Mutating a nanobody against a DNA transformation protein from Amaricoccus

Our target is a DNA transformation protein from Amaricoccus, possibly just one domain of it: MLGGMAKARPEILDYYAELFEPLGVVEARRLFGGWQLLLDGRGFAFVISDVLYFRTDPPLRSELEGEGSRPFAYSRKDGREISTKLMSAPEADVDDPDALRAWAVRALAVG

Our starting nanobody, numbered sequentially along the chain, is: QVQLQESGGGLVQAGGSLRLSCAASGIIDGIPTEAWYRQTPGKQRERIAIISVTRVTKYVDSVKGRFTISRDDAKNTMYLQMNSLIPEDTAVYYCNLLTVRKKTADEFWGRGTQVTVSS

The two are predicted to dock like this:
């Protein structure tokens, strides 16, 4: 059953959007099978399958890898795996709103 | 340790103006987000103006075009210029500072200042 995915906005998306509201004006939009988070019109994060991912550049990616973060990756039809620049929030930080806000600020600085 | 102190509230006639000040003591460490909130009795505190973490100013629709948030770095003070006041602007106004560092954020609030707009 593939269906049912023309989806209502997941509750966890509202949780993250509210968590980031102290930083600025947060918006969410549907994109690619997940939800993009934007602050002041600048995309910085995604929620995909209930996991929060931050947009990264190479320095931020390396830092998040050191914290145990994993890239969002998917398989193409030809079997190749595509690893994105999206890195999961560190597991130690997922219940720490201040840590998540700090990572979001880092992600917002990615040019 | 940052402490915030609002001033400039008071009684004003409808159509009038006030400027609120929010002086910060101490050194702001990290990337700041600065905001004004207001609260009327029986309602939740509402953010009405912000200088965001990306340094963008935003306002709620009810004050847009009438209120202006600003900052004087030399005085370590944030302001809210309130023009064309209406009785619906009557509230306690609070300044708010959020500072963001590598793995933490800290939030600070002022004690609030009353603004009363008479018709």
């Amino acid at each position: 059953m593939l269906g049912g995915m023309a989806k209502a906005r997941p509750e966890i998306l509202d949780y993250y959007a509210e968590l980031f509201e102290p930083l600025g004006v947060v918006e969410a939009r549907r994109l690619f099978g997940g939800w993009q988070l934007l602050l002041d019109g600048r995309g910085f994060a995604f929620v995909i399958s209930d996991v929060l991912y931050f947009r990264t550049d190479p320095p931020l990616r390396s830092e998040l890898e050191g914290e145990g973060s994993r890239p969002f990756a998917y398989s193409r039809k030809d079997g190749r795996e595509i690893s994105t620049k999206l890195m999961s929030a560190p597991e130690a930080d997922v219940d720490d709103p201040d840590a998540l806000r700090a990572w979001a600020v880092r992600a917002l600085a990615v040019g | 340790q940052v402490q915030l102190q609002e001033s400039g509230g008071g009684l004003v006639q409808a159509g009038g103006s006030l400027r609120l000040s929010c002086a910060a003591s101490g050194i702001i460490d990290g990337i700041p987000t600065e905001a004004w909130y207001r609260q009327t009795p029986g309602k939740q505190r509402e953010r009405i103006a912000i200088i965001s973490v990306t340094r963008v100013t935003k306002y709620v629709d009810s004050v847009k075009g009438r209120f202006t948030i600003s900052r004087d770095d030399a005085k370590n003070t944030m302001y809210l210029q309130m023009n064309s006041l209406i009785p619906e602007d009557t509230a306690v106004y609070y300044c708010n500072l959020l500072t963001v560092r590598k793995k933490t954020a800290d939030e600070f609030w002022g004690r609030g200042t009353q603004v009363t707009v008479s018709s």

Every structure and binding effect here is a prediction from computer-built interfaces, and none has been measured.

We begin with A105D, which is predicted to be inconsequential for binding. The binder's A105, in CDR3, rests against the target's D98. Aspartate keeps that contact and forms a salt bridge with the target's R101, but it also puts a negative charge beside D98. Attraction and repulsion may cancel, so the starting sequence remains our working design.

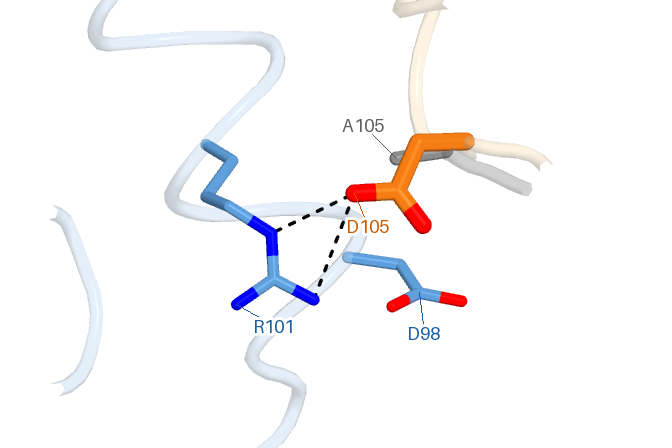
A105D beside the target's D98 and R101, with the old side chain gray, the new one orange and target residues blue, as in all the close-ups. Each close-up shows one of several predicted models, with close polar atoms joined by dashes; the text counts only contacts that most of the models share.

The mutant with S52P and V100I should bind far less avidly than the working design. In CDR2, S52 hydrogen-bonds to the target's D40, whereas proline has no hydroxyl and can only lean on it. In CDR3, V100 sits against the target's A102 and V105, and isoleucine reaches L23 and R101 as well, while the binder's V53 loses touch with V105. The missing hydrogen bond or crowding could be responsible, but we cannot separate them.

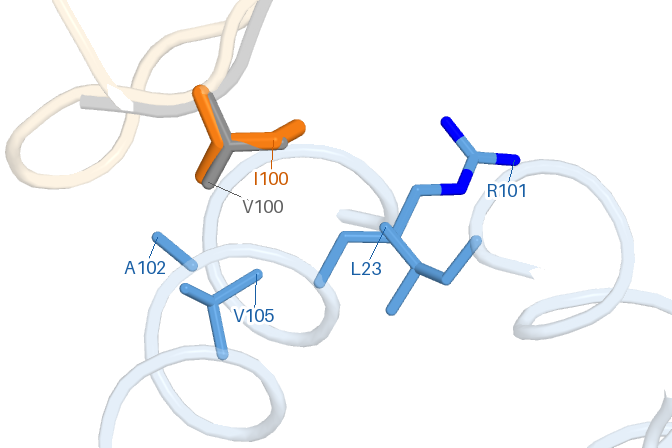
V100I with the target's L23, R101, A102 and V105.

V56R leaves the nanobody a weaker binder in the prediction. You might expect arginine to pair with the target's D40, which this CDR2 valine already touches. Yet it lies against D40 without forming a salt bridge, and the binder's T54 loses contact with the target's L108. Perhaps the long side chain unsettles the loop.

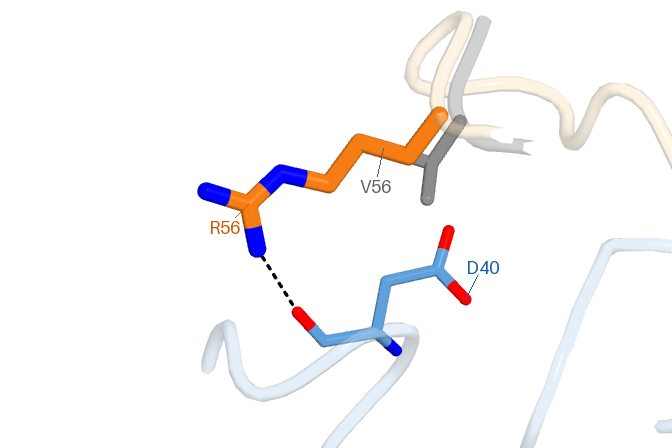
V56R next to the target's D40.

Following T104H, the modelled complex is about equally stable. This CDR3 threonine only grazes the target's D98 and A102, and histidine does the same. The position seems too peripheral for the ring to matter, and we keep threonine.

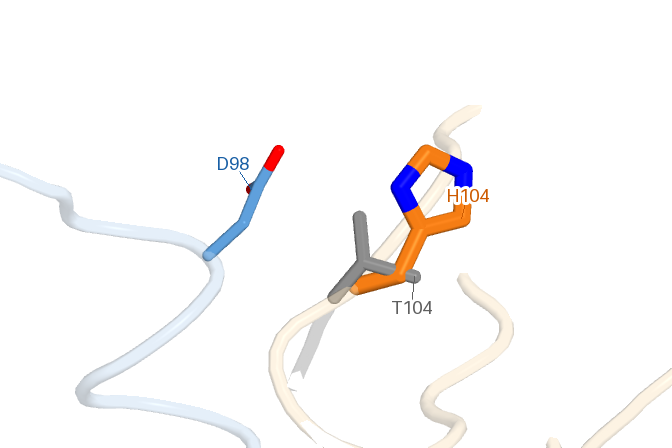
T104H near the target's D98.

V100W is predicted to render the nanobody far less potent at binding. Tryptophan keeps the target's V105 and reaches P22, L23 and R101, but gives up A102. Meanwhile the binder's V53 comes away from the target's V105, and its A105 from the target's D98. The large ring probably props the surfaces apart, so touching more residues need not mean fitting better.

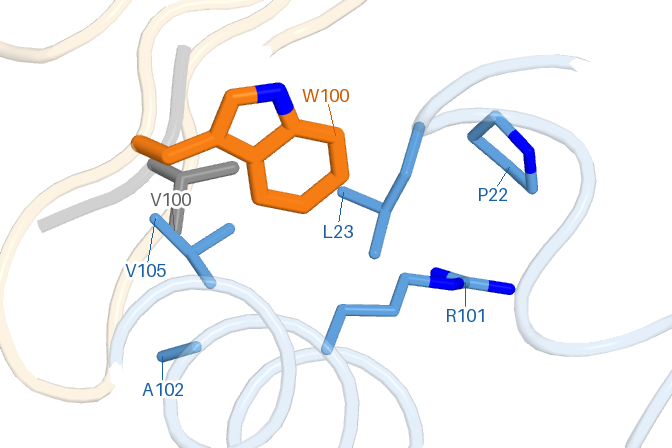
V100W among the target's P22, L23, R101, A102 and V105.

When I31V and T54E are introduced together, the predicted complex is much weaker. In CDR1, valine settles against the target's V105, which isoleucine only brushed. In CDR2, glutamate still touches the target's L108 but loses threonine's hydrogen bond to D40. Replacing a donor with an acid near an aspartate is the likelier culprit, though this mutant does not isolate it.

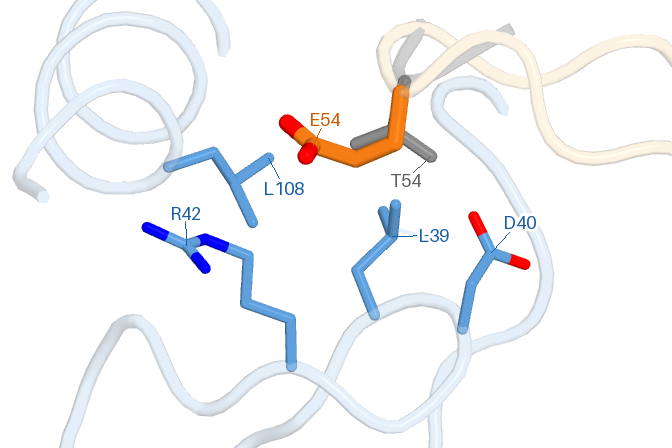
T54E with the target's L39, D40, R42 and L108.

For binding to the target, K103R is predicted to be beneficial. This CDR3 lysine forms salt bridges with the target's E67 and D93 and lies against W103. Arginine keeps E67 and W103 but drops D93. Elsewhere, the binder's L98 picks up the target's L23, while T54 lets go of L108. Arginine's flat charged group can suit an aromatic neighbour, but the contacts do not clearly explain the gain. This mutant becomes the working design.

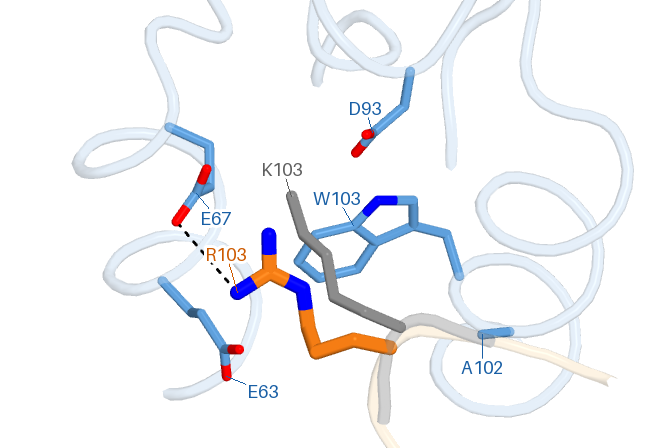
K103R with the target's E63, E67, D93, A102 and W103.

The mutant with T33V and V56T should bind about as avidly as the working design. In CDR1, valine keeps the contact with the target's L23 but loses threonine's hydrogen bond to the backbone of P22. At binder position 56, threonine touches the target's D40 just as valine did. Both swaps preserve shape, which may be why they are tolerated together. We keep neither.

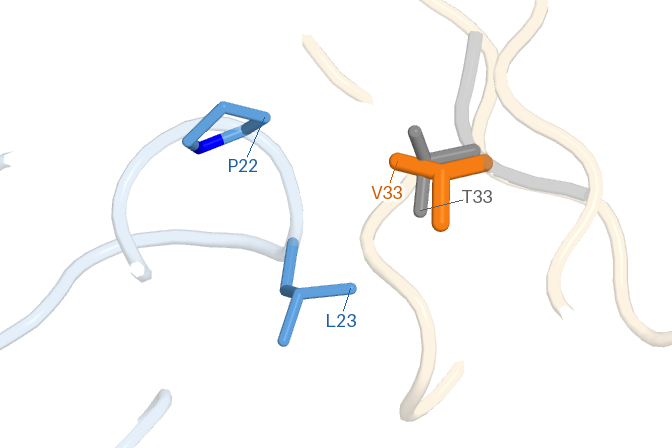
T33V beside the target's P22 and L23.

T54I is expected to leave the nanobody a much weaker binder. Isoleucine touches the target's L39, D40, R42 and L108, but cannot make threonine's hydrogen bond to D40. Farther off, the binder's L98 leaves the target's L23, and R103 trades its contact with W103 for a salt bridge to D93. The added packing apparently cannot replace a well-placed hydroxyl.

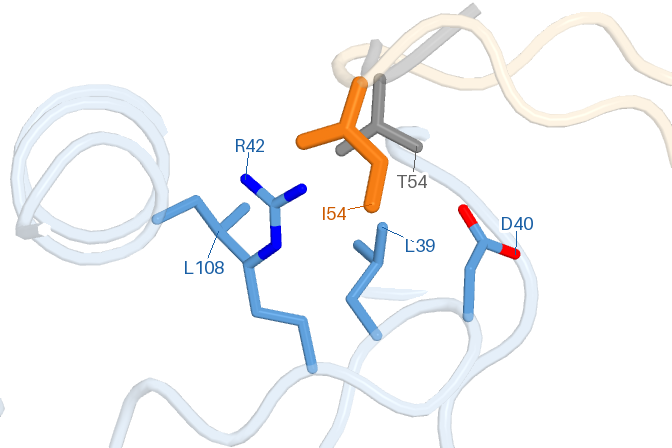
T54I among the target's L39, D40, R42 and L108.

Following I31F, the computed complex is far less stable. Phenylalanine presses on the target's V105, which isoleucine scarcely reached, while the binder's L98 loses the target's L23. The ring may displace its neighbours, although these small contact changes hardly account for so large a drop.

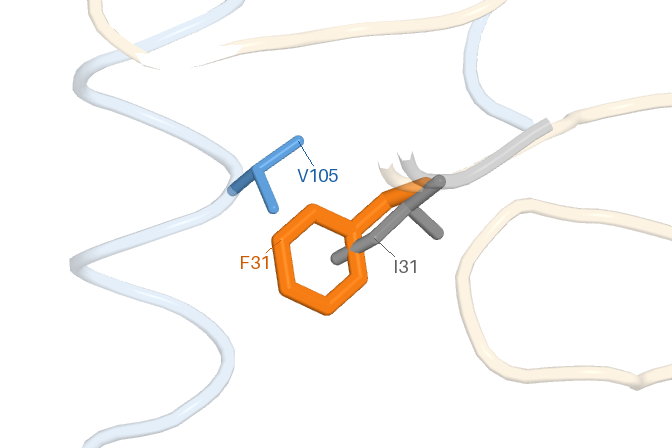
I31F next to the target's V105.

Together, I50V and T54N should render the nanobody far less potent at binding. The CDR2 residue I50 lightly touches the target's P22, L23 and G24, and the shorter valine makes no lasting contact. Neither does asparagine at 54, so the hydrogen bond to the target's D40 disappears again. Being polar seems insufficient there, though either mutation could contribute to the loss.

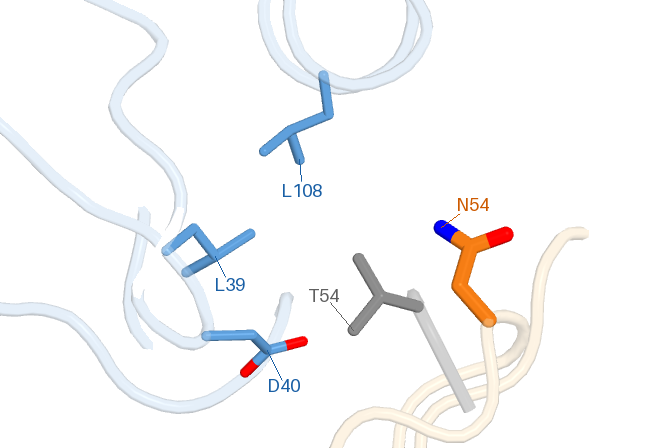
T54N near the target's L39, D40 and L108.

When I50K is introduced, the predicted complex is much weaker. This mutant cannot be placed on the target with confidence, so we have no new contacts to interpret. Isoleucine sat close to the target's uncharged P22, L23 and G24, and burying a charge there would plausibly be costly.

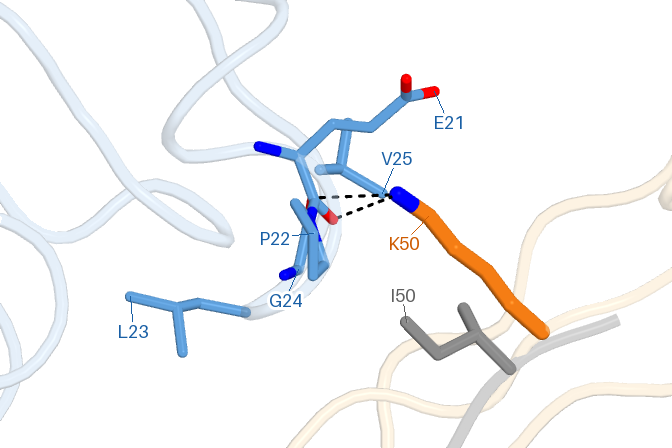
I50K with the target's E21, P22, L23, G24 and V25.

For binding, the pair T33A and A105S is predicted to be beneficial. Alanine at 33 gives up the hydrogen bond to the target's P22 backbone but still touches L23. At 105, where alanine simply rested on the target's D98, serine adds a side-chain hydrogen bond to it, and the two backbones hydrogen-bond as well. A small neutral donor suits an aspartate, making serine an appealing explanation, but neither mutation is tested alone. We carry both into the working design.

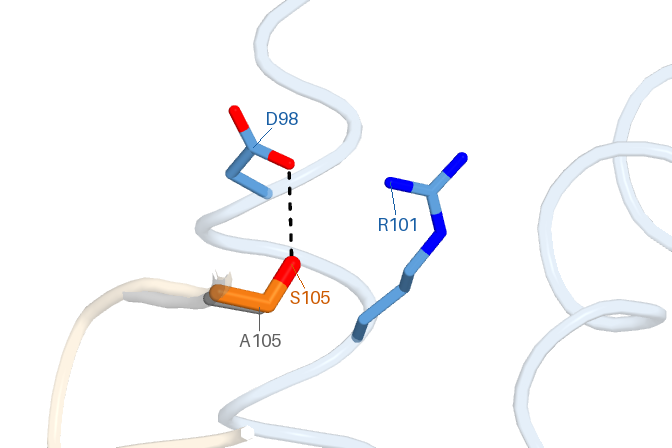
A105S beside the target's D98 and R101.

The mutant with K102R should bind about as avidly as the working design. Here the CDR3 lysine lies against the target's R106. Arginine keeps that contact and forms a salt bridge with the target's E63, but brings its positive charge close to R106. The effects may offset each other, and lysine stays.

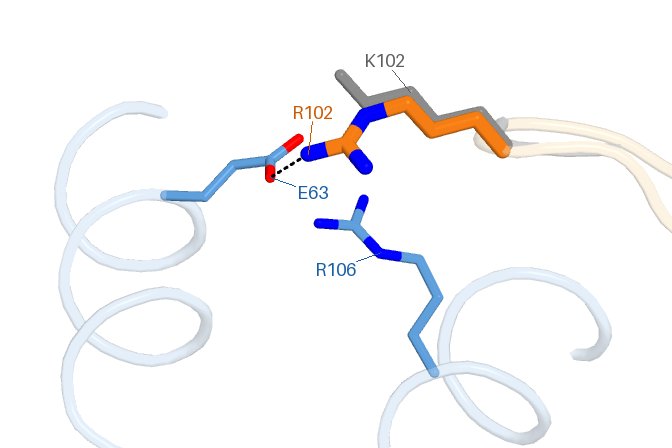
K102R with the target's E63 and R106.

K102V leaves the nanobody about an equally good binder in the prediction. Valine removes the charge and only skims the target's A102 and R106. Since lysine, arginine and valine all fare alike, this position probably contributes little, and we leave it unchanged.

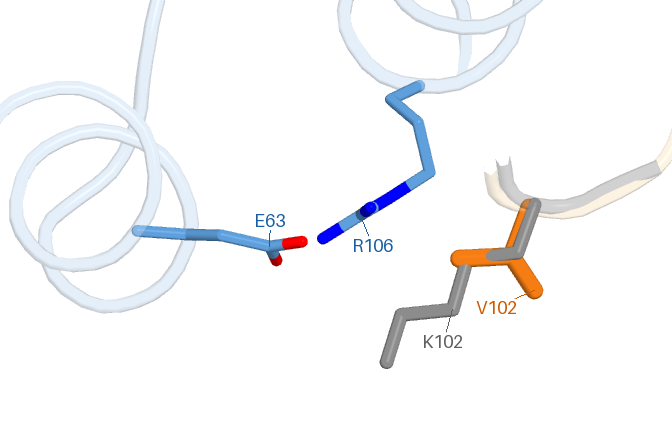
K102V near the target's E63 and R106.

Following R103F, the modelled complex is about equally stable. Phenylalanine loses the salt bridge to the target's E67 and the packing against W103, making only glancing contacts with E63, D98, A99, A102 and R106. The contacts do not explain why this costs so little. We keep arginine, but its salt bridge looks dispensable.

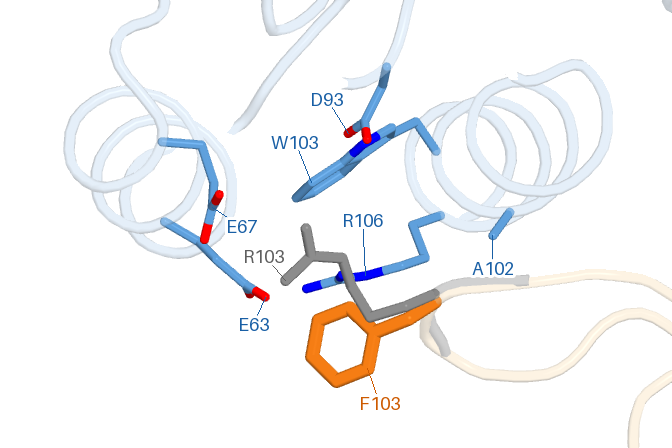
R103F with the target's E63, E67, D93, A102, W103 and R106.

V100M with S105Y is predicted to render the nanobody less potent at binding. Methionine holds the target's A102 but loses V105. Tyrosine keeps the backbone hydrogen bond to the target's D98, loses the side-chain one, and lies across R101, A102 and V105. The binder's D106 also ends up near the like-charged D98, and its R103 leaves the target's W103. The larger side chains seem to rearrange CDR3, though we cannot apportion the blame.

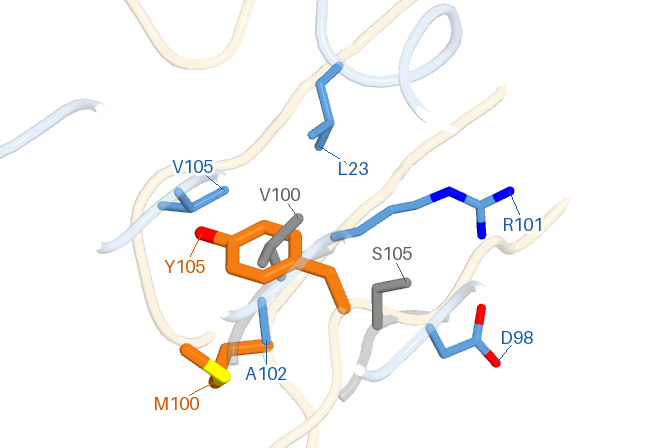
S105Y and V100M with the target's L23, D98, R101, A102 and V105.

When K58M is introduced, the predicted complex is essentially no different. Lysine and methionine both rest on the target's V25, suggesting that this CDR2 position uses its long nonpolar stem and has little need of the charge. The working design stays as it is.

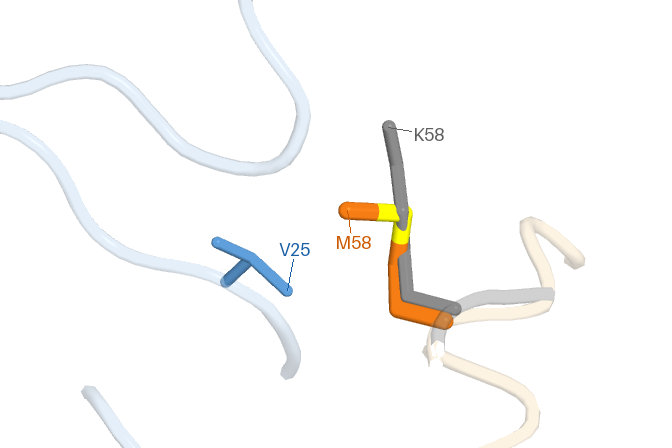
K58M against the target's V25.

For binding, V100E is predicted to be very harmful. Glutamate abandons the target's A102 and V105, forming a salt bridge with R101 but approaching the like-charged E18. The binder's V53, L98 and S105 lose their packing against the target's V105, L23 and D98, respectively. A charge at this nonpolar spot appears to disturb much of the interface.

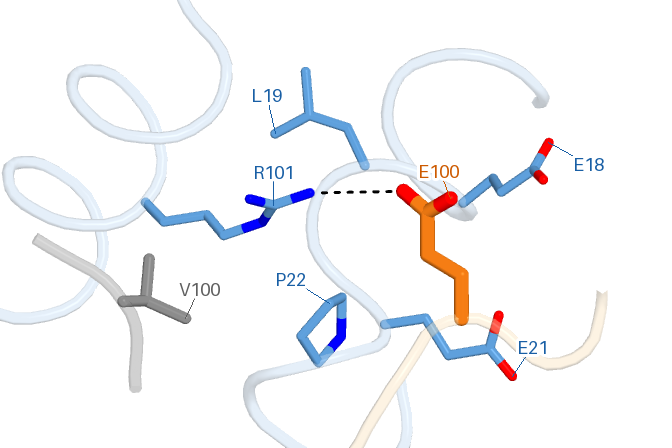
V100E, with the old binder laid onto the new pose, and the target's E18, L19, E21, P22 and R101.

That leaves the working design with T33A, K103R and A105S as the best overall. It has a confidently modelled interface and is predicted to bind far better than the start: QVQLQESGGGLVQAGGSLRLSCAASGIIDGIPAEAWYRQTPGKQRERIAIISVTRVTKYVDSVKGRFTISRDDAKNTMYLQMNSLIPEDTAVYYCNLLTVRKRTSDEFWGRGTQVTVSS

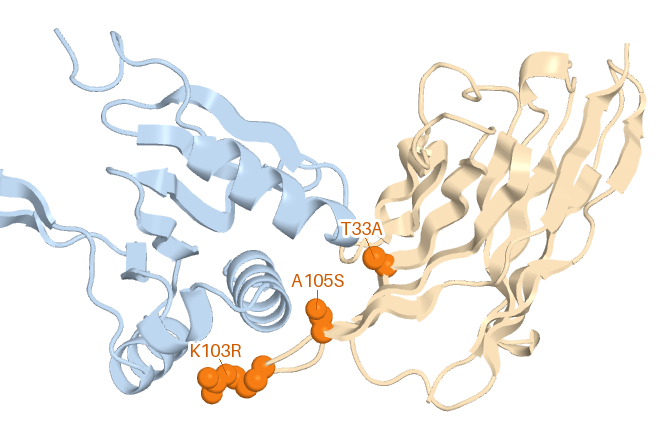
The whole final complex, with the target pale blue, the binder pale orange and the side chains that differ from the start as orange spheres.

So what does this target want from a binder? The predictions favor compact nonpolar side chains against its P22, L23, A102 and V105, supplied by the binder's V53, L98 and V100, with A33 alongside. Every mutant that replaces V100 fares worse, and the same holds for I31 and I50, despite their light contacts. The models also keep hydrogen bonds to the target's backbone, from the binder's framework R47 to E21 and G24, and from V53 to L23, although neither position is mutated.

At the target's aspartates, the predictions favor small hydroxyl side chains: the binder's S52 and T54 for D40, and S105 for D98. The evidence is firmest for T54, since the serines change only in paired mutations. Arginine is preferred to lysine at binder position 103, although phenylalanine does about as well as arginine, and positions 58, 102 and 104 tolerate the substitutions tried.

The things to avoid, on these predictions, are large rings at binder positions 31 and 100, lysine at 50, glutamate at 100, arginine at 56, and losing the hydroxyl at 54. Above all, they favor preserving a close fit, since a new salt bridge or a wider spread of contacts often brings no gain.